The site on this DeoR-family transcriptional regulator from Clostridioides poses a mixed chemical problem: a binder has to cover nonpolar side chains on a helix and a neighboring strand, negotiate the loop between them, and meet both positive and negative charge at the rim. The binder is a nanobody, numbered sequentially along its chain. All structures and binding outcomes here come from prediction, not from laboratory measurement.

Target: MLPQERYEKILSILKSDNIIKINDIVQMFDISIETARRDLAHMESIGLLKRVYGGAIPVIASSVELNYVKRKKINSNDKKQIAIKCSEFINTNDTIFMDTGTTVLEVSKNLKDKKNLTVITNSILVANELMNTNIKVYVLGGYLRETEGSFSGPLTLSAIEQFNVDKAILGAGGITLENGISDYHLEEALVRKKMIERSRKSIVVVEPPKFGINSFASVAPIEHIDTIITSASIDHNIIIEFSQKGIPLVIADN

Starting nanobody: QVQLQESGGGLVQAGGSLRLSCTTSGLTFSRYNLSWFRQAPGEEREFVGAIFSVGSLTDYADSVKGRFTISRDNAKNTFYLQMNSLKTEDTAVYYCAAGESVSLEKAEFLDYWGQGTQVTVSS

Folding the sequences together gives this model.
């Protein structure tokens, strides 16, 4: 059995039972105790669980980051469709902020043909994607969070204040009608909030699972967002709710 | 160039039925949501119902729910409003409109409008 297949089964048990014991892992997968410990150590190091004496428990509460393994594999076509739709809102001669996140990174892959585009980003990954293009890029430095490749903190916030841009292209950790846009990480939420404040229009690109989530750090009320772009797999009840509230939700082509 | 054109309006007796059509051109049909609005003399334009670009999802104003049905024919780039059990208060000019966002109840989010078709329901 591949390690990835073991990890998925361990996470399934944690979801249902809230705990898994190392001896159960050994018996379930017919592996050594050393292999089971290595699996749990690796899974903890990438944020999938927390080790405890004799086993593991789920990572807890509203600050929980997305499962890295699932995030990388799930909805890759949805990210591409959202990104293509988002690029249609970006015009020749625009100056834009670009946030961090896997969906925003996918947007950056669709900008190479935009004339006279200027991008200001706090993402090393976005900056790297735009290297060797005709796009002008400013990188907002500061404290580097290596897991996302993003800069944040006082230096980043101060740098944002140097700019007034046409649009901000942002991700989100969660979105609800009641509490608006939220994020898992406070320092990234503060960067997003400042980007909204310094742009004429804000565009949030967000995958369907983020709807209904109110994450740890507040970014902005829903009425401060000019356009929200998601994929066609979104729950139809959300479409009705956003329609009735007059929220500018756009569904990318499937 | 995007164009929307309503047809099928006319005079009908209360309790009767009427079918409106909205023919579109210049739209990428999969990108746009359609909304029907109506405006009685001296009144503001009001939302009637919508069909979204996602599947066959529809939504209706309370005043017409259960009596009116919206459908689409993708091959003909045409949307329909089937109006049954008509009442005198349904008398209005009916407009079709299209927008990219799902905010189809608010006129300001609709990018394109038809010229309107008169529906008159006599008692």
């Amino acid at each position: 059995m591949l390690p990835q297949e073991r990890y998925e089964k361990i996470l399934s048990i944690l979801k249902s039972d809230n705990i898994i014991k190392i001896n159960d892992i050994v018996q379930m997968f017919d592996i050594s105790i050393e292999t089971a410990r290595r699996d749990l150590a690796h899974m903890e190091s990438i944020g999938l669980l927390k080790r405890v004496y004799g086993g593991a428990i789920p990572v807890i509460a509203s600050s929980v980051e997305l499962n890295y393994v699932k995030r990388k594999k799930i909805n890759s076509n949805d990210k591409k469709q959202i990104a293509i739709k988002c690029s249609e809102f970006i015009n020749t001669n625009d100056t834009i902020f670009m946030d961090t996140g896997t969906t925003v990174l996918e947007v950056s892959k669709n900008l190479k043909d935009k004339k006279n585009l200027t991008v200001i980003t706090n993402s090393i990954l976005v900056a790297n994607e735009l290297m060797n293009t005709n796009i002008k890029v400013y990188v907002l430095g500061g404290y580097l969070r290596e897991t996302e490749g993003s800069f944040s903190g006082p230096l980043t916030l101060s740098a944002i204040e140097q700019f007034n841009v046409d649009k901000a292209i942002l991700g989100a950790g969660g979105i609800t009608l009641e509490n608006g846009i939220s994020d898992y990480h406070l320092e990234e939420a503060l960067v997003r909030k400042k980007m909204i404040e310094r742009s004429r229009k804000s565009i949030v690109v967000v995958e369907p699972p983020k709807f209904g989530i109110n994450s740890f750090a507040s970014v902005a009320p829903i009425e401060h967002i000019d356009t929200i772009i998601t994929s066609a797999s979104i729950d139809h009840n959300i479409i009705i709710e956003f329609s009735q509230k007059g929220i500018p939700l756009v569904i990318a082509d499937n | 160039q995007v164009q929307l054109q309503e047809s099928g309006g006319g005079l009908v007796q209360a309790g009767g039925s009427l079918r409106l059509s909205c023919t579109t051109s210049g739209l990428t049909f999969s990108r746009y949501n359609l909304s029907w609005f109506r405006q009685a003399p001296g009144e503001e334009r009001e939302f009637v119902g919508a069909i979204f670009s996602v599947g066959s999802l529809t939504d209706y104003a309370d005043s017409v729910k259960g009596r009116f049905t919206i459908s689409r024919d993708n091959a003909k780039n045409t949307f329909y409003l089937q109006m049954n059990s008509l009442k005198t208060e349904d008398t209005a000019v009916y407009y079709c409109a299209a927008g990219e966002s799902v905010s189809l109840e608010k006129a300001e989010f609709l990018d394109y409008w038809g010229q309107g078709t008169q529906v008159t329901v006599s008692s």

In the starting model, binder F52, V54 and L57 of CDR2 cover the helix bearing target I239 and I240. V102 of CDR3 lies against target I239, F242, S243, L249 and I251, with backbone hydrogen bonds to S243 and L249. Each step modifies the incumbent, the best design so far.

## Step 1: S30T

S30T in CDR1 is predicted to be neutral, and the incumbent stays. Serine only grazes target D253, and threonine makes no lasting contact, suggesting a peripheral position.

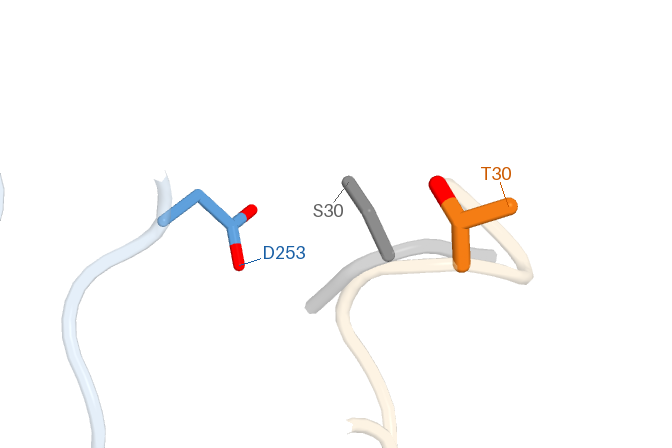
S30T near target D253, with the old side chain gray, the new one orange and target residues blue. The close-ups each come from a single predicted structure, whose polar contacts are dashed; only those that persist from model to model count as bonds in the text.

## Step 2: R31L and N33D

With R31L and N33D in CDR1, predicted affinity decreases sharply. Binder R31 forms a salt bridge with target E88, despite nearby K85, while N33 has no stable contact. The variant cannot be placed reliably. Losing the bridge or adding an acid could be responsible.

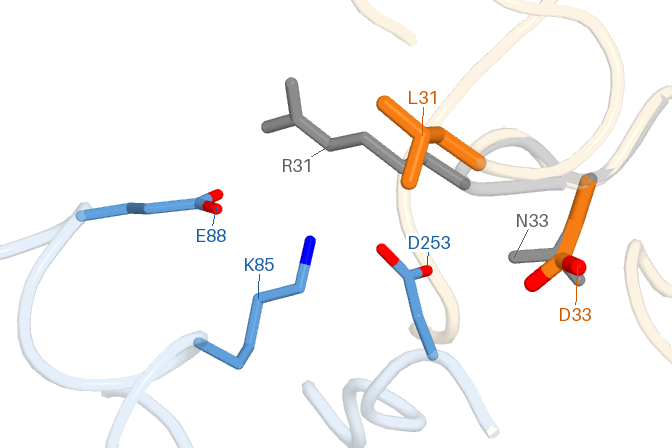
R31L and N33D, overlaid on the earlier pose, with target K85, E88 and D253.

## Step 3: S103E

S103E in CDR3 is strongly disfavored by the calculation. Serine rests against target G246 and hydrogen-bonds to the backbone of G246 and I247. Glutamate yields no dependable binding mode, probably because a long, charged side chain fits poorly so close to the loop backbone.

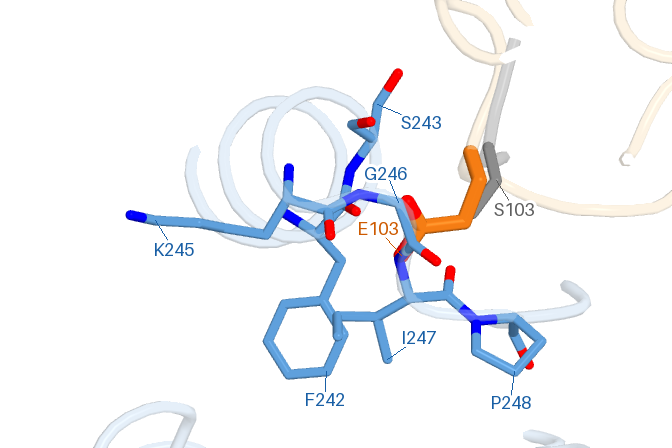
S103E, overlaid on the earlier pose, with target S243, G246 and I247.

## Step 4: F52S and F109H

Together, F52S in CDR2 and F109H in CDR3 are predicted to be highly deleterious. Binder F52 covers target I239, I240 and S243, whereas F109 just brushes G246 and P248. The variant's placement is uncertain. Uncovering the isoleucines is a plausible cost, but neither replacement is tested alone.

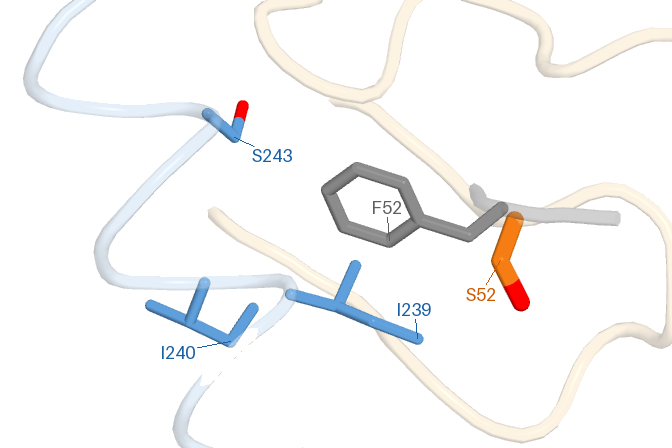
F52S, overlaid on the earlier pose, with target I239, I240 and S243.

## Step 5: S103T

S103T is computed to be unfavorable. Threonine still touches target G246 and hydrogen-bonds to the I247 backbone, but the bond to G246 disappears, as does one from binder D59 to target Q244. The extra methyl may crowd the loop.

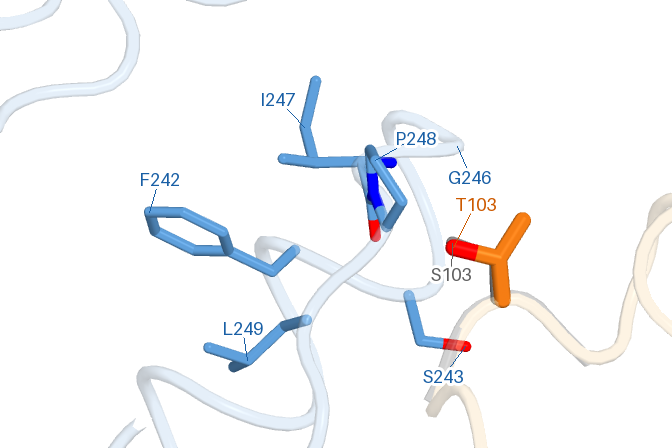
S103T beside target G246, I247 and P248.

## Step 6: L57N

Predicted affinity falls steeply with L57N in CDR2. Leucine lies over target H236, I239 and I240; with asparagine, no convincing complex emerges. The side chains are similar in size, so the likely problem is a polar amide on a nonpolar patch.

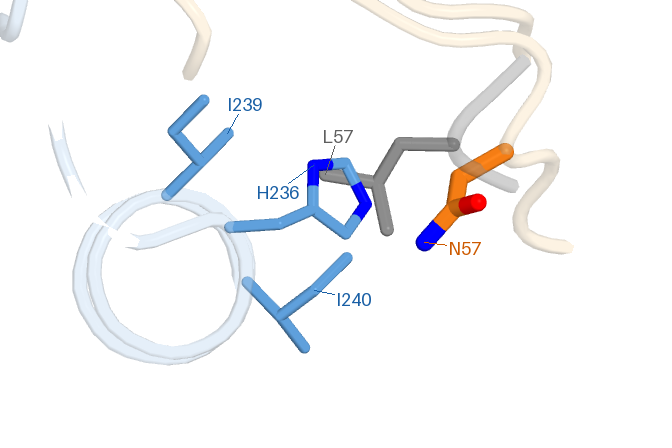
L57N with target H236, I239 and I240.

## Step 7: S103P

S103P is far inferior by the score. Serine's contacts with target G246 and I247 give way to an unreliable pose. Proline's ring adds bulk and constrains the backbone, which may disturb the bonds made by binder V102 next door.

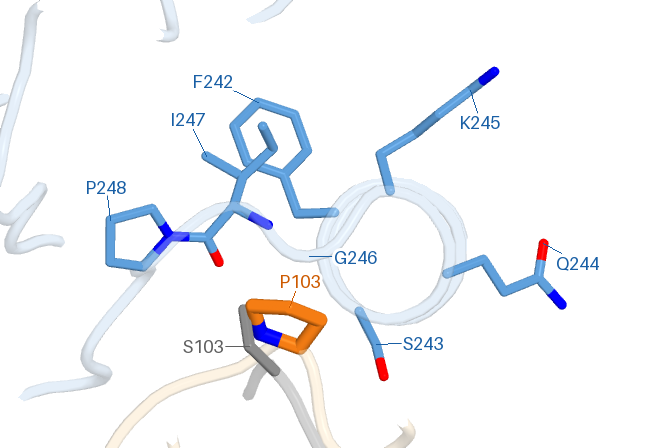
S103P, overlaid on the earlier pose, with target S243, G246 and I247.

## Step 8: V54Y and S101L

The calculation strongly disfavors V54Y in CDR2 combined with S101L in CDR3. Binder V54 nestles among target H236, I239 and I251, and S101 meets P248. The variant has no trustworthy placement. Both side chains grow, and either could overfill its space.

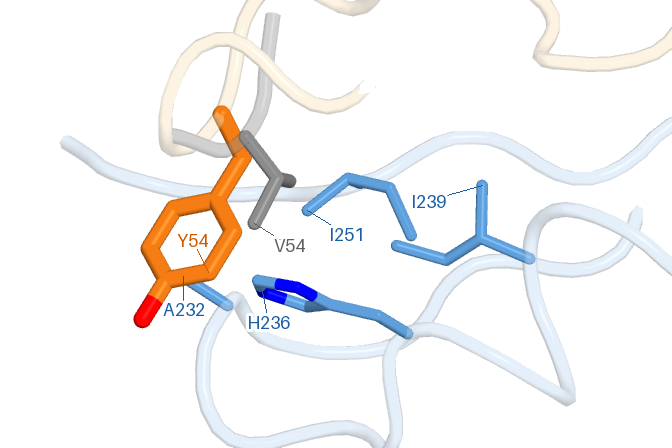
V54Y with target A232, H236, I239 and I251.

## Step 9: L57Y and E100D

L57Y in CDR2 with E100D in CDR3 is computed to be very unfavorable, and the incumbent remains the starting design. Binder L57 covers the target helix, while E100 pairs with target K85 close to the like-charged E88. The new pose is unresolved. Tyrosine may be too bulky, or aspartate too short to reach K85.

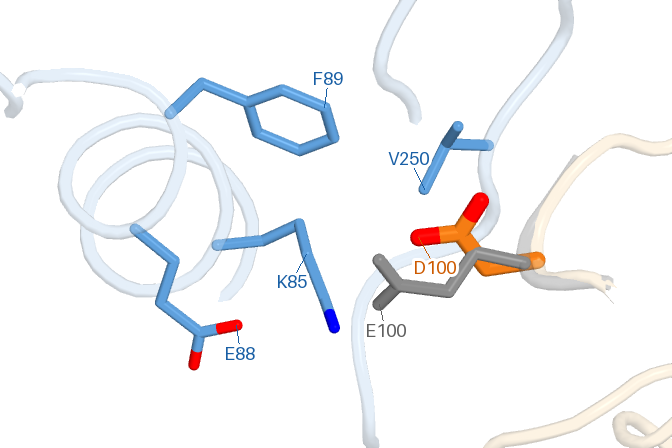
E100D, overlaid on the earlier pose, with target K85, E88 and F89.

## Step 10: S56D and S101T

Predicted affinity increases with S56D in CDR2 and S101T in CDR3, and both carry forward. Position 56 makes no persistent contact before or after. Threonine keeps serine's contact with target P248 and adds V250, while binder F109 settles against target G246. A methyl reaching the nonpolar strand could explain the gain, though the aspartate may contribute.

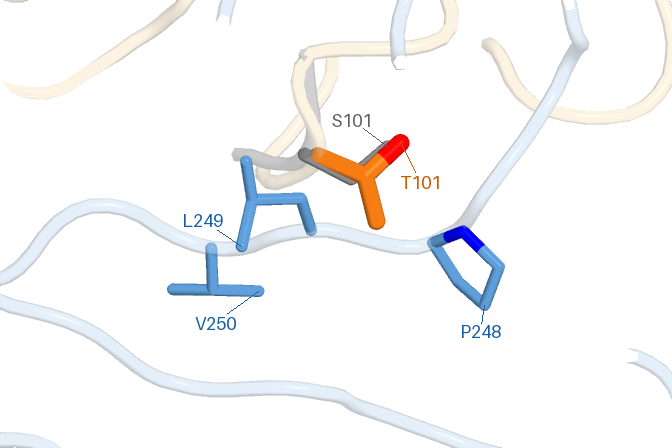
S101T with target P248, L249 and V250.

## Step 11: E100Q and S103A

E100Q and S103A, both in CDR3, are predicted to be beneficial and join the incumbent. Binder E100 by now only skims target F89, L249 and V250; glutamine does likewise and also grazes K85 and E88. Alanine stays against target G246 without serine's hydrogen bonds, so smallness may matter more here than a hydroxyl. Binder F109 shifts from target G246 to P248, and binder E105 leaves target Q244. This step alone cannot apportion the gain.

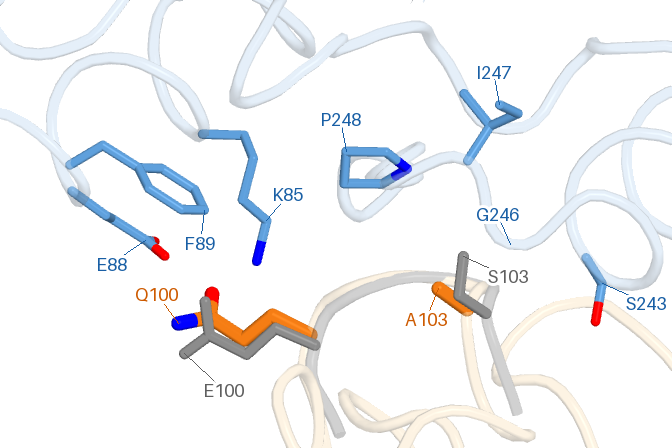
S103A and E100Q with target K85, E88, F89, G246 and I247.

## Step 12: F52Y and Q100Y

The variant with F52Y and Q100Y is inferior by the score and is set aside. Binder Y52 retains phenylalanine's contacts and adds a hydrogen bond to target S243. Y100 leans on target F89, which glutamine only brushed. These apparent gains do not explain the decline.

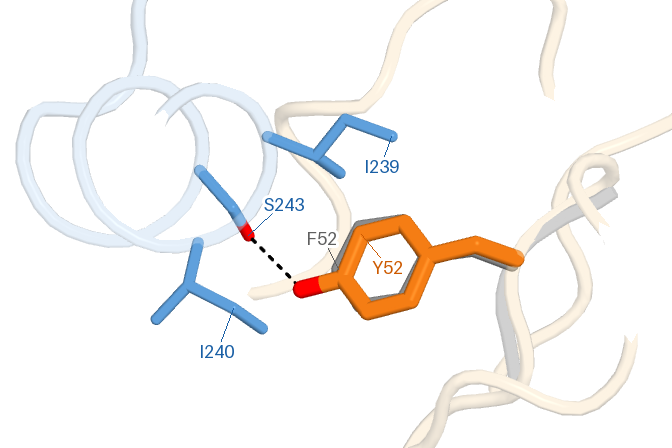
F52Y with target I239, I240 and S243.

## Step 13: L104V

L104V in CDR3 is favored by the calculation and enters the incumbent. Leucine and valine both make only glancing contact with target S243, so contacts offer no explanation. The β-branched side chain might steady the binder's loop.

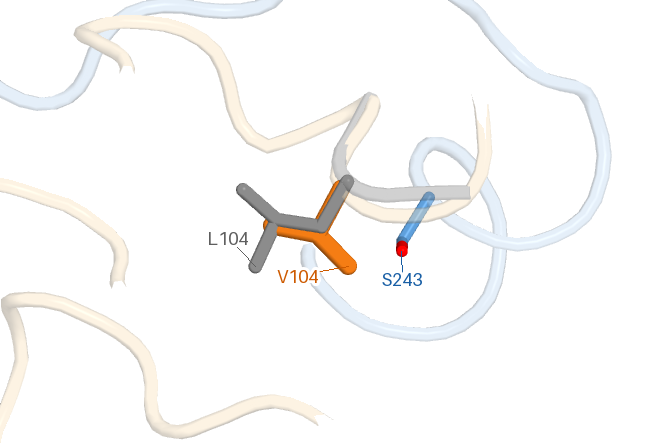
L104V near target S243.

## Step 14: Q100E

Q100E is predicted to be neutral, so glutamine stays. Its light contacts give way to a glutamate near the like-charged target E88, while binder D59 regains its hydrogen bond to target Q244. This indifference suggests that S103A supplied most of the gain in step 11, although the background now includes V104.

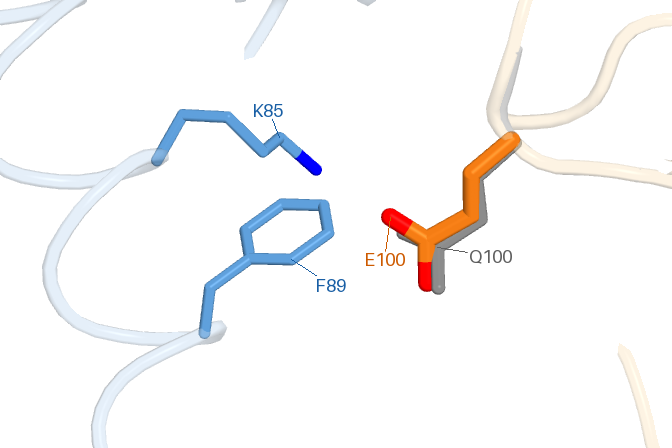
Q100E, with the old binder overlaid on the new pose, near target K85 and F89.

## What the target wants

The best design comes from step 13 and carries S56D, E100Q, S101T, S103A and L104V. It is far superior to the start by the score, with a confidently modelled interface.

Final nanobody: QVQLQESGGGLVQAGGSLRLSCTTSGLTFSRYNLSWFRQAPGEEREFVGAIFSVGDLTDYADSVKGRFTISRDNAKNTFYLQMNSLKTEDTAVYYCAAGQTVAVEKAEFLDYWGQGTQVTVSS

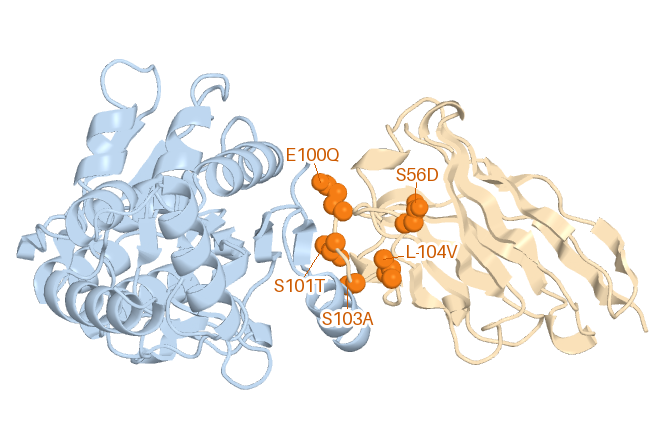
The final complex, with the target pale blue, the binder pale orange and side chains that differ from the start as orange spheres.

The predictions favor a nonpolar core: binder F52, V54 and L57 over the target's I239 helix, and V102, never varied, bridging helix and strand. They favor a very small residue at 103 against target G246, and valine over leucine at 104. Threonine at 101 reaches target P248 and V250, though its benefit is seen only alongside D56. At the rim, binder R31 forms salt bridges with target E88 and D253, while position 100 accepts glutamine or glutamate.

The calculations argue against a polar amide at 57 and against glutamate, threonine or proline at 103. Tyrosine at 52, 54, 57 or 100, serine at 52 and leucine at 31 or 101 also warrant caution, although each appears only in a disfavored pair.